# Nanobody mutations against a BLUF domain-containing protein

The surface this nanobody covers on its target, a BLUF domain-containing protein, combines helices, loops and a short stretch of strand. Every effect on binding described here comes from a computed assessment of modelled structures, with nothing measured in the laboratory.

Target sequence: MFTFDTTSDPFLRMSLTGTVTEDDERSYLEALKQLSERQSPFGLISIIDIESGEVTHETRRAQNMWFKENRAHLAEVCFGLVRVRPKIDPEESDEAFIRAMPFPTRRVAREEDVLPILRDWLELYDNKRGQA

Starting nanobody: QVQLQESGGGLVQPGGSLRLSCAASGTTSGLNAVGWYRQAPGKERELVASIINAGRKRYAESVEGRFTISRDNVKNTLYLQMNSLKPEDTAMYYCRDVQTGSWGQGTQVTVSS

The two are predicted to dock like this:
């Protein structure tokens, strides 16, 4: 199931959990398009906890192309990404992913750890909000 | 683990200059969200300057035009050039990798006539 929750704006929440369907993947890619069209600042929460199915190779390719195409815009408006991965091996490195992002990026196991991190990054971003 | 070590603090007269350095060691930081903070006696720690989002620089209003943040990604080093120093700039200066939450130990800057 995919959800896109904007009720805590500027903290936007994407979640891909349980069983992943083709409709979930389509909705995910549509949410990415909405982010690329957004002109106001945002921080992103990405929750992945899949029980069955997986994100297809085609969807991963589309996501990677989206990041590449929107890099300059995201650098302007996104103040950071926190990835929530409850079942992550703590010894598995995500250094290459972090290095590829044009904004601060961090991986956490628990969703409750997210907001302090995003508030910290928003403070850094807001030091220049009058200059945008 | 990212380890941060500041250097370049000291005593300087008003109007003088100092350059702070912060050497980062460890394998997990790309220095994507980094900053200099300061804490004056009896005051809370405050953000002075930052580099975020592919090299965008930000400054506190109190230091804009006088301080310059920069980084060298080959040396994994963050810098703060401080010009036209004032007694109000007297503080302990800390570098921080905000992406990881790591702090340095700090370096003292004292501006006194």
């Amino acid at each position: 199931m995919f959800t896109f929750d904007t009720t805590s704006d500027p903290f936007l929440r994407m979640s891909l959990t349980g069983t992943v369907t083709e409709d979930d993947e389509r909705s995910y890619l549509e949410a990415l398009k909405q982010l690329s069209e957004r002109q106001s600042p945002f921080g992103l929460i990405s929750i992945i906890d899949i029980e069955s199915g997986e994100v297809t190779h085609e969807t991963r390719r589309a996501q990677n192309m989206w990041f590449k195409e929107n890099r300059a815009h995201l650098a302007e408006v996104c103040f950071g990404l926190v990835r929530v991965r409850p079942k992550i091996d703590p010894e598995e490195s995500d250094e290459a992913f972090i290095r590829a992002m044009p904004f601060p990026t961090r991986r956490v196991a628990r969703e409750e750890d997210v907001l302090p991190i995003l508030r910290d990054w928003l403070e850094l971003y807001d030091n220049k909000r009058g200059q945008a | 683990q990212v380890q941060l070590q500041e250097s370049g603090g000291g005593l300087v007269q008003p109007g003088g200059s100092l350059r702070l350095s912060c050497a980062a060691s460890g394998t997990t930081s790309g220095l994507n969200a980094v900053g200099w903070y300061r804490q004056a006696p009896g005051k809370e720690r405050e953000l002075v300057a930052s580099i975020i989002n592919a090299g965008r620089k930000r400054y506190a209003e109190s230091v804009e035009g006088r301080f310059t943040i920069s980084r060298d990604n080959v040396k994994n080093t963050l810098y703060l050039q401080m010009n036209s120093l004032k007694p109000e700039d007297t503080a302990m200066y800390y570098c921080r990798d905000v992406q990881t939450g790591s702090w340095g130990q700090g370096t003292q800057v004292t501006v006194s006539s």

Residues are numbered sequentially along each chain, without an antibody numbering scheme. All mutations are in the binder, whose variable loops are CDR1, CDR2 and CDR3. Each mutant is built from and compared with the incumbent, the best design so far.

## T28→R, I52→N and N53→M

What happens when CDR1 takes an arginine and CDR2 rearranges its polar and hydrophobic groups?

Prediction: A large loss, so the starting design stays. In that design, binder I52 rests against target L124 and Y125, while binder N53 hydrogen-bonds to the backbone of target A75 and C78. Replacing these side chains may undermine CDR2, but the mutant cannot be placed reliably enough to tell.

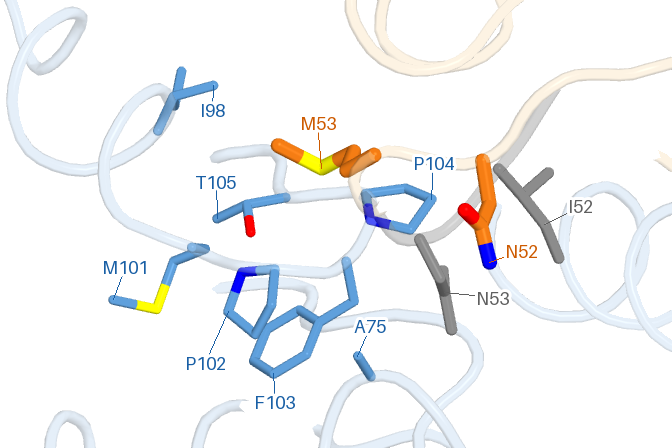
N53→M and I52→N overlaid on the incumbent's pose near target A75, F103 and P104, with old side chains gray, new ones orange and target residues blue. These views use one predicted model apiece and draw its polar contacts as dashes; a bond that most other predictions lack is treated as absent in the text.

## N53→K, K57→T and Q99→E

How does redistributing charge across CDR2 and CDR3 fare?

Prediction: This mutant comes out ahead and becomes the incumbent. Binder K53 trades the asparagine's hydrogen bonds for others to the backbone of target I98, M101 and F103, where carbonyl oxygens plausibly suit its positive tip. Binder E99 keeps the bond to the backbone of target T105, and binder T57 only grazes the target. No mutation can be credited alone.

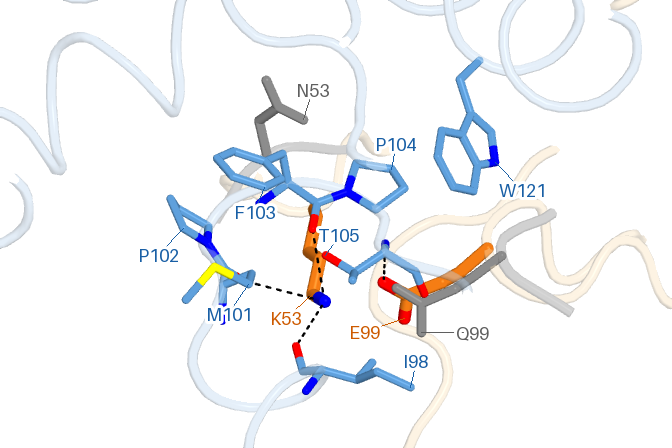
N53→K and Q99→E with target I98, M101, F103 and T105.

## K53→N, R56→F and E99→Q

What if two reversions accompany a phenylalanine in CDR2?

Prediction: The mutant falls far behind, with no dependable binding geometry. It gives up binder K53, with its bonds to the target backbone, and binder R56, which forms a salt bridge with target E76. Phenylalanine cannot replace that charge pairing, which may contribute.

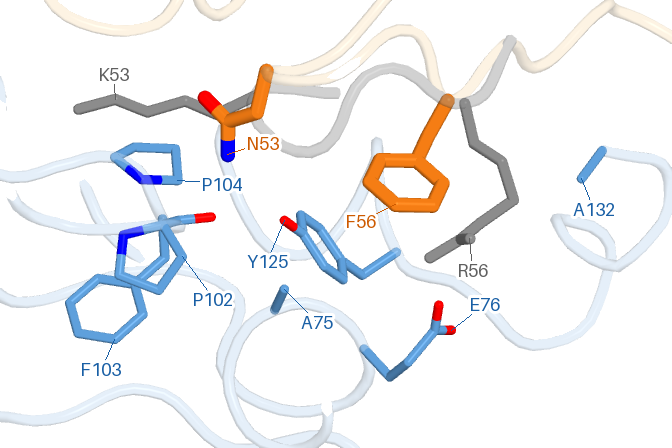
K53→N and R56→F overlaid on the incumbent's pose near target A75, E76 and F103.

## S29→T, R96→Y and E99→Q

What follows from a threonine in CDR1 and two charges removed from CDR3?

Prediction: A large loss. The incumbent's R96 forms a salt bridge with target D120, which neutral tyrosine cannot reproduce. That is a plausible cause, though the mutations come together and the mutant's placement is uncertain.

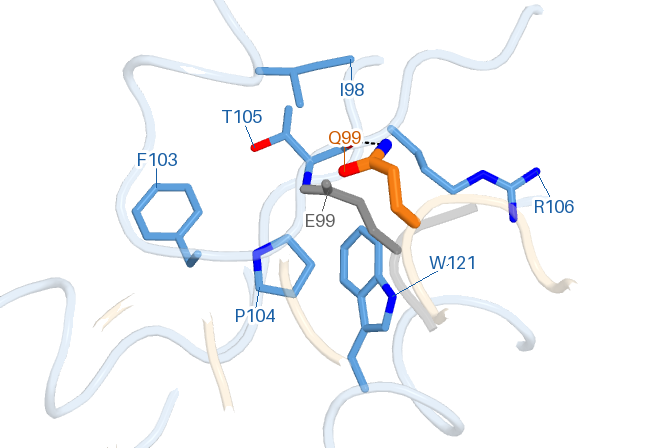
E99→Q with target P104, T105 and R106.

## N32→K, K53→N, R58→L and E99→Q

How does the binder respond to moving a lysine from CDR2 to CDR1, alongside leucine at 58 and glutamine at 99?

Prediction: A large gain, and all four mutations carry forward. Binder N32 has no persistent contact, whereas K32 hydrogen-bonds to the backbone of target I98 and M101. The restored binder N53 again bonds to target A75 and C78, so both backbone sites are occupied at once, which may explain the gain.

Binder L58 also lies along target L124 to N127, replacing the arginine's contact with target K128. The mutant advances even though binder R56 loses its salt bridge to target E76.

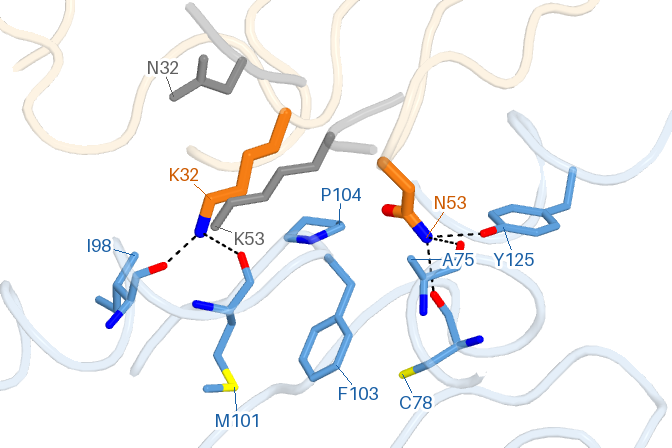
K53→N and N32→K with target A75, C78, I98 and M101.

## T28→I, A33→F, N53→K and Q99→E

What does a more hydrophobic CDR1 do when K53 and E99 return?

Prediction: The combination is strongly deleterious and yields no trustworthy pose. Isoleucine lacks the hydroxyl with which binder T28 can bond to target E95, and phenylalanine may crowd target P104, where binder A33 fits. Binder K53, part of an earlier gain, might now compete with binder K32 for the same backbone oxygens.

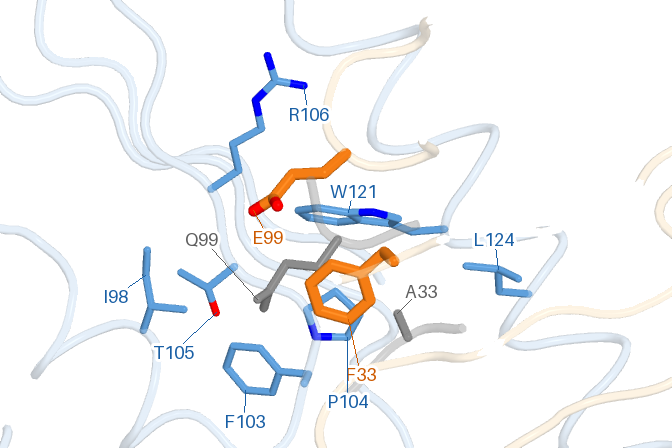
Q99→E and A33→F with target P104, T105 and W121.

## S29→Y, I51→F, V98→Y and Q99→L

How do three aromatic rings and a leucine, spread across the loops, compare?

Prediction: They come out far behind. In the incumbent, V98 nestles against target D120, W121 and L124, and binder Q99 bonds to the backbone of target T105. Tyrosine may be too large for the first site, and leucine's side chain cannot hydrogen-bond at the second. With the mutant's position unresolved, both explanations remain inferences.

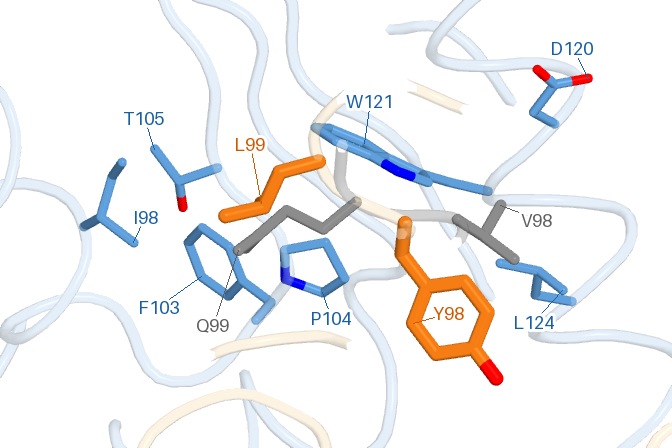
Q99→L and V98→Y with target T105, D120, W121 and L124.

## S29→G, S50→N, I51→K and Q99→F

What comes of a more polar CDR2, with glycine in CDR1 and phenylalanine in CDR3?

Prediction: The loss is large, and no convincing complex emerges. The incumbent's S50 sits against target L124, while binder I51 hardly reaches it, so lysine at 51 may instead disturb the nanobody's own packing. Phenylalanine also removes the amide that binder Q99 offers target T105.

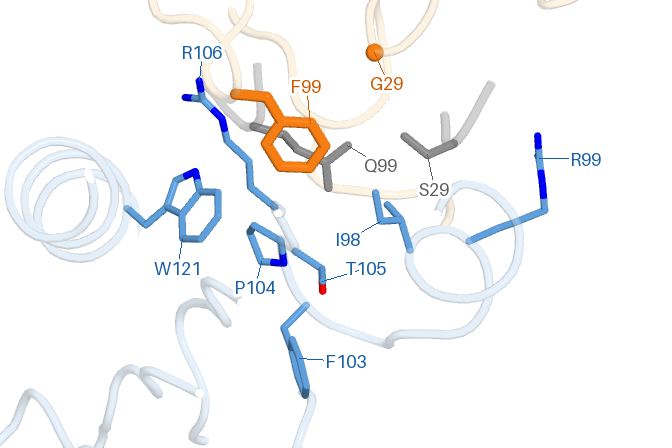
Q99→F and S29→G with target I98, R99, P104 and T105.

## T28→D, L58→Q and Q99→F

Where does one mutation in each loop leave the design?

Prediction: Far behind the incumbent, without a reliable pose. Aspartate at binder 28 may repel target E95, and binder 99 again loses its amide. The effect of glutamine at binder 58, where leucine lies along target L124 to N127, cannot be separated from these.

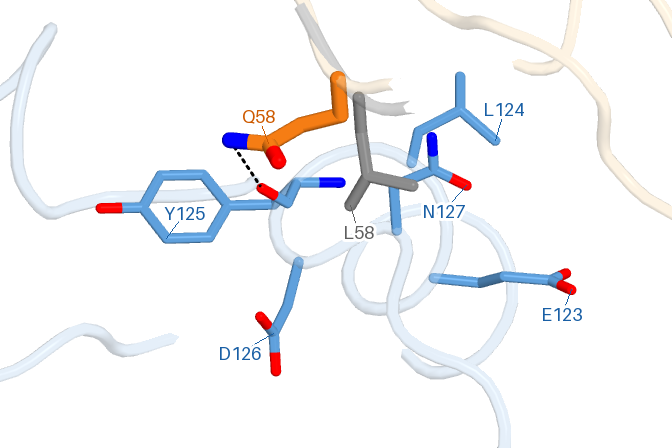
L58→Q with target E123 through N127.

## R56→W

What does tryptophan alone do at this CDR2 position?

Prediction: It is strongly deleterious. Binder R56 lies against target Y125 and hydrogen-bonds to its backbone, whereas W56 contacts target R129 instead. Binder L47, I52 and L58 also lose contact with target E123, P104 and N127, respectively, suggesting that the arginine helps seat the surrounding interface.

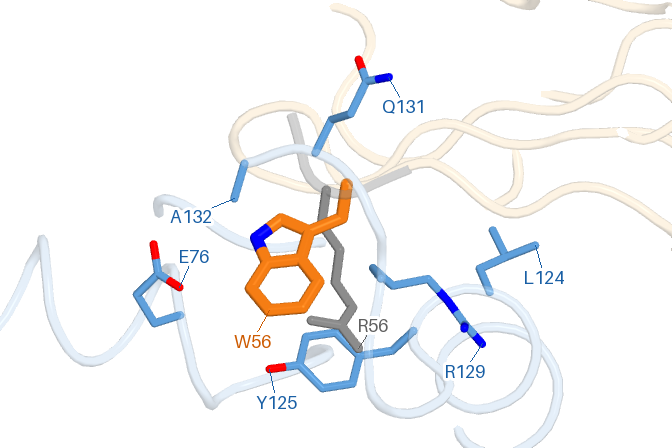
R56→W with target E76, Y125 and R129.

## R56→F

How does a smaller aromatic ring fare in the same place?

Prediction: This too is a large loss. Binder F56 finds no lasting partner, and the binder's framework residue L47 loses target E123, although binder S29 gains contact with target I98. Both aromatic mutants give up the bond to the backbone of target Y125, suggesting that arginine's reach and hydrogen-bond donors matter here.

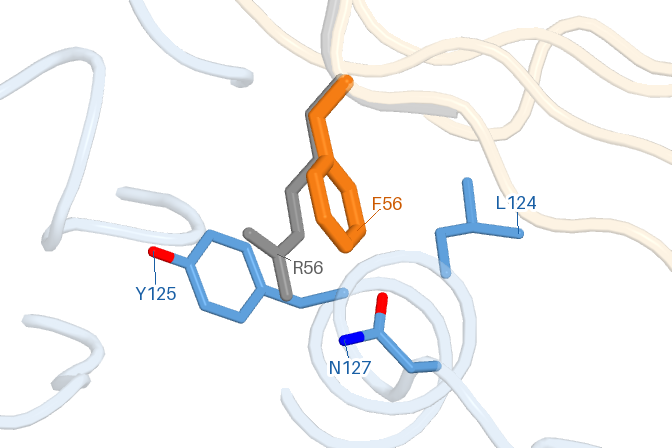
R56→F with target L124, Y125 and N127.

## L58→N

What changes when this CDR2 leucine becomes an amide of similar size?

Prediction: A gain, making this mutant the incumbent. Where leucine only lies against target L124 to N127, binder N58 hydrogen-bonds to the backbone of L124 and Y125 and still touches N127. A short polar side chain appears to suit the backbone groups available at this helix end. Binder I52 also gains contact with target W121, and binder Q99 with target T105.

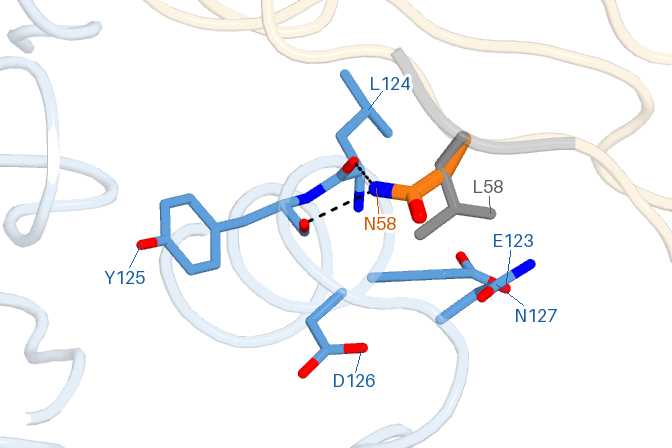
L58→N with target L124, Y125 and N127.

## K32→Y

How does tyrosine compare with lysine in CDR1?

Prediction: It falls far behind. Binder K32 bonds to the backbone of target I98 and M101 and rests on target P104, while Y32 merely brushes P104. This single mutation supports a role for the lysine, whose flexible, charged tip probably reaches carbonyls that a rigid ring cannot.

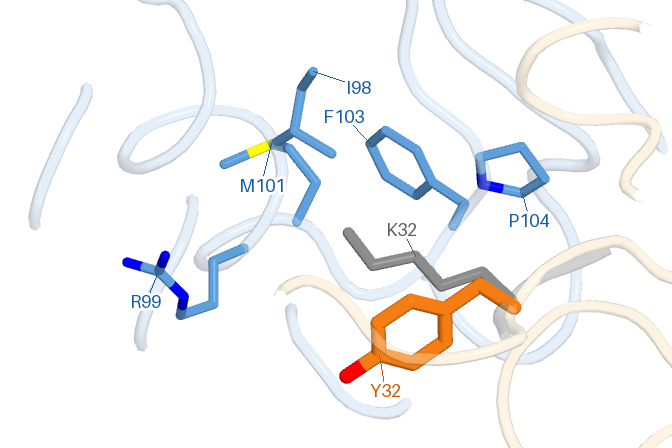
K32→Y with target I98, M101 and P104.

## S29→T, N53→L and G101→L

What is the effect of more hydrocarbon in all three loops?

Prediction: A large loss, despite added packing of binder T29 against target E95 and I98, and of binder L101 against target R106. Binder L53 touches target P102 but forfeits the asparagine's bonds to target A75 and C78, and binder A33 and I52 both leave target P104. The new packing apparently does not compensate.

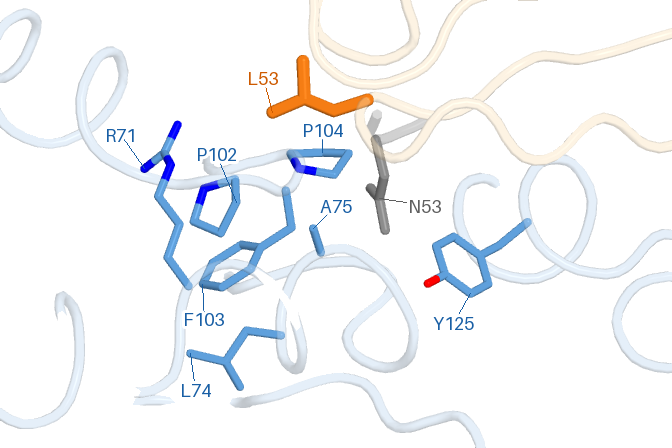
N53→L with target A75, P102 and F103.

## K32→Q, I52→F and R56→Y

What results from glutamine in CDR1 and two aromatic residues in CDR2?

Prediction: The set is strongly deleterious, leaving the binder's placement in doubt. Binder K32 and R56, both bonded to target backbone, are replaced together. Phenylalanine may also fit poorly where binder I52 sits among target P104, W121, L124 and Y125. Each mutation's share is unknown.

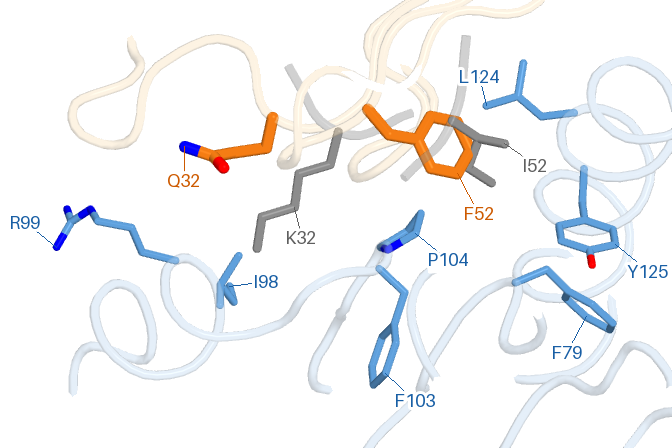
I52→F and K32→Q overlaid on the incumbent's pose near target I98, P104, L124 and Y125.

## The design with N32→K, K57→T and R58→N

The best design overall is the L58→N mutant, which comes out far ahead of the start in the prediction. It differs from the start by N32→K, K57→T and R58→N, although K57→T is never tested alone.

Final nanobody: QVQLQESGGGLVQPGGSLRLSCAASGTTSGLKAVGWYRQAPGKERELVASIINAGRTNYAESVEGRFTISRDNVKNTLYLQMNSLKPEDTAMYYCRDVQTGSWGQGTQVTVSS

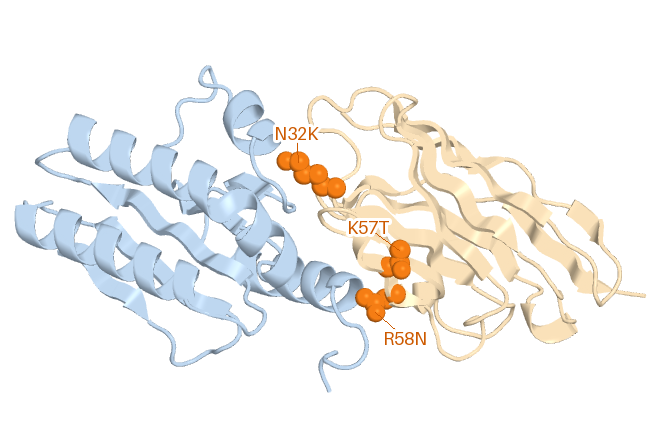
The whole final complex, with the target pale blue, the binder pale orange and side chains that differ from the start as orange spheres.

## What this target wants from a binder

The predictions favor side chains that hydrogen-bond to the target's backbone. Long, positive donors suit binder positions 32 and 56, with lysine reaching target I98 and M101 and arginine reaching target Y125. Short amides suit binder 58, beside target L124 and Y125, and binder 53, beside target A75 and C78. Single mutations support the choices at 32, 56 and 58, while the evidence elsewhere comes from combinations.

Between these polar anchors, the favored design sets compact binder residues A33, I52 and V98 against the hydrophobic patch of target P104, W121, L124 and Y125. Binder R96 pairs with target D120, and binder Q99 bonds to the backbone of target T105, as glutamate also can.

The predictions disfavor the aromatic replacements tried at binder 32 and 56. They also argue against combinations that put rings at the compact positions or swap the polar groups at binder 53 and 99 for hydrocarbon.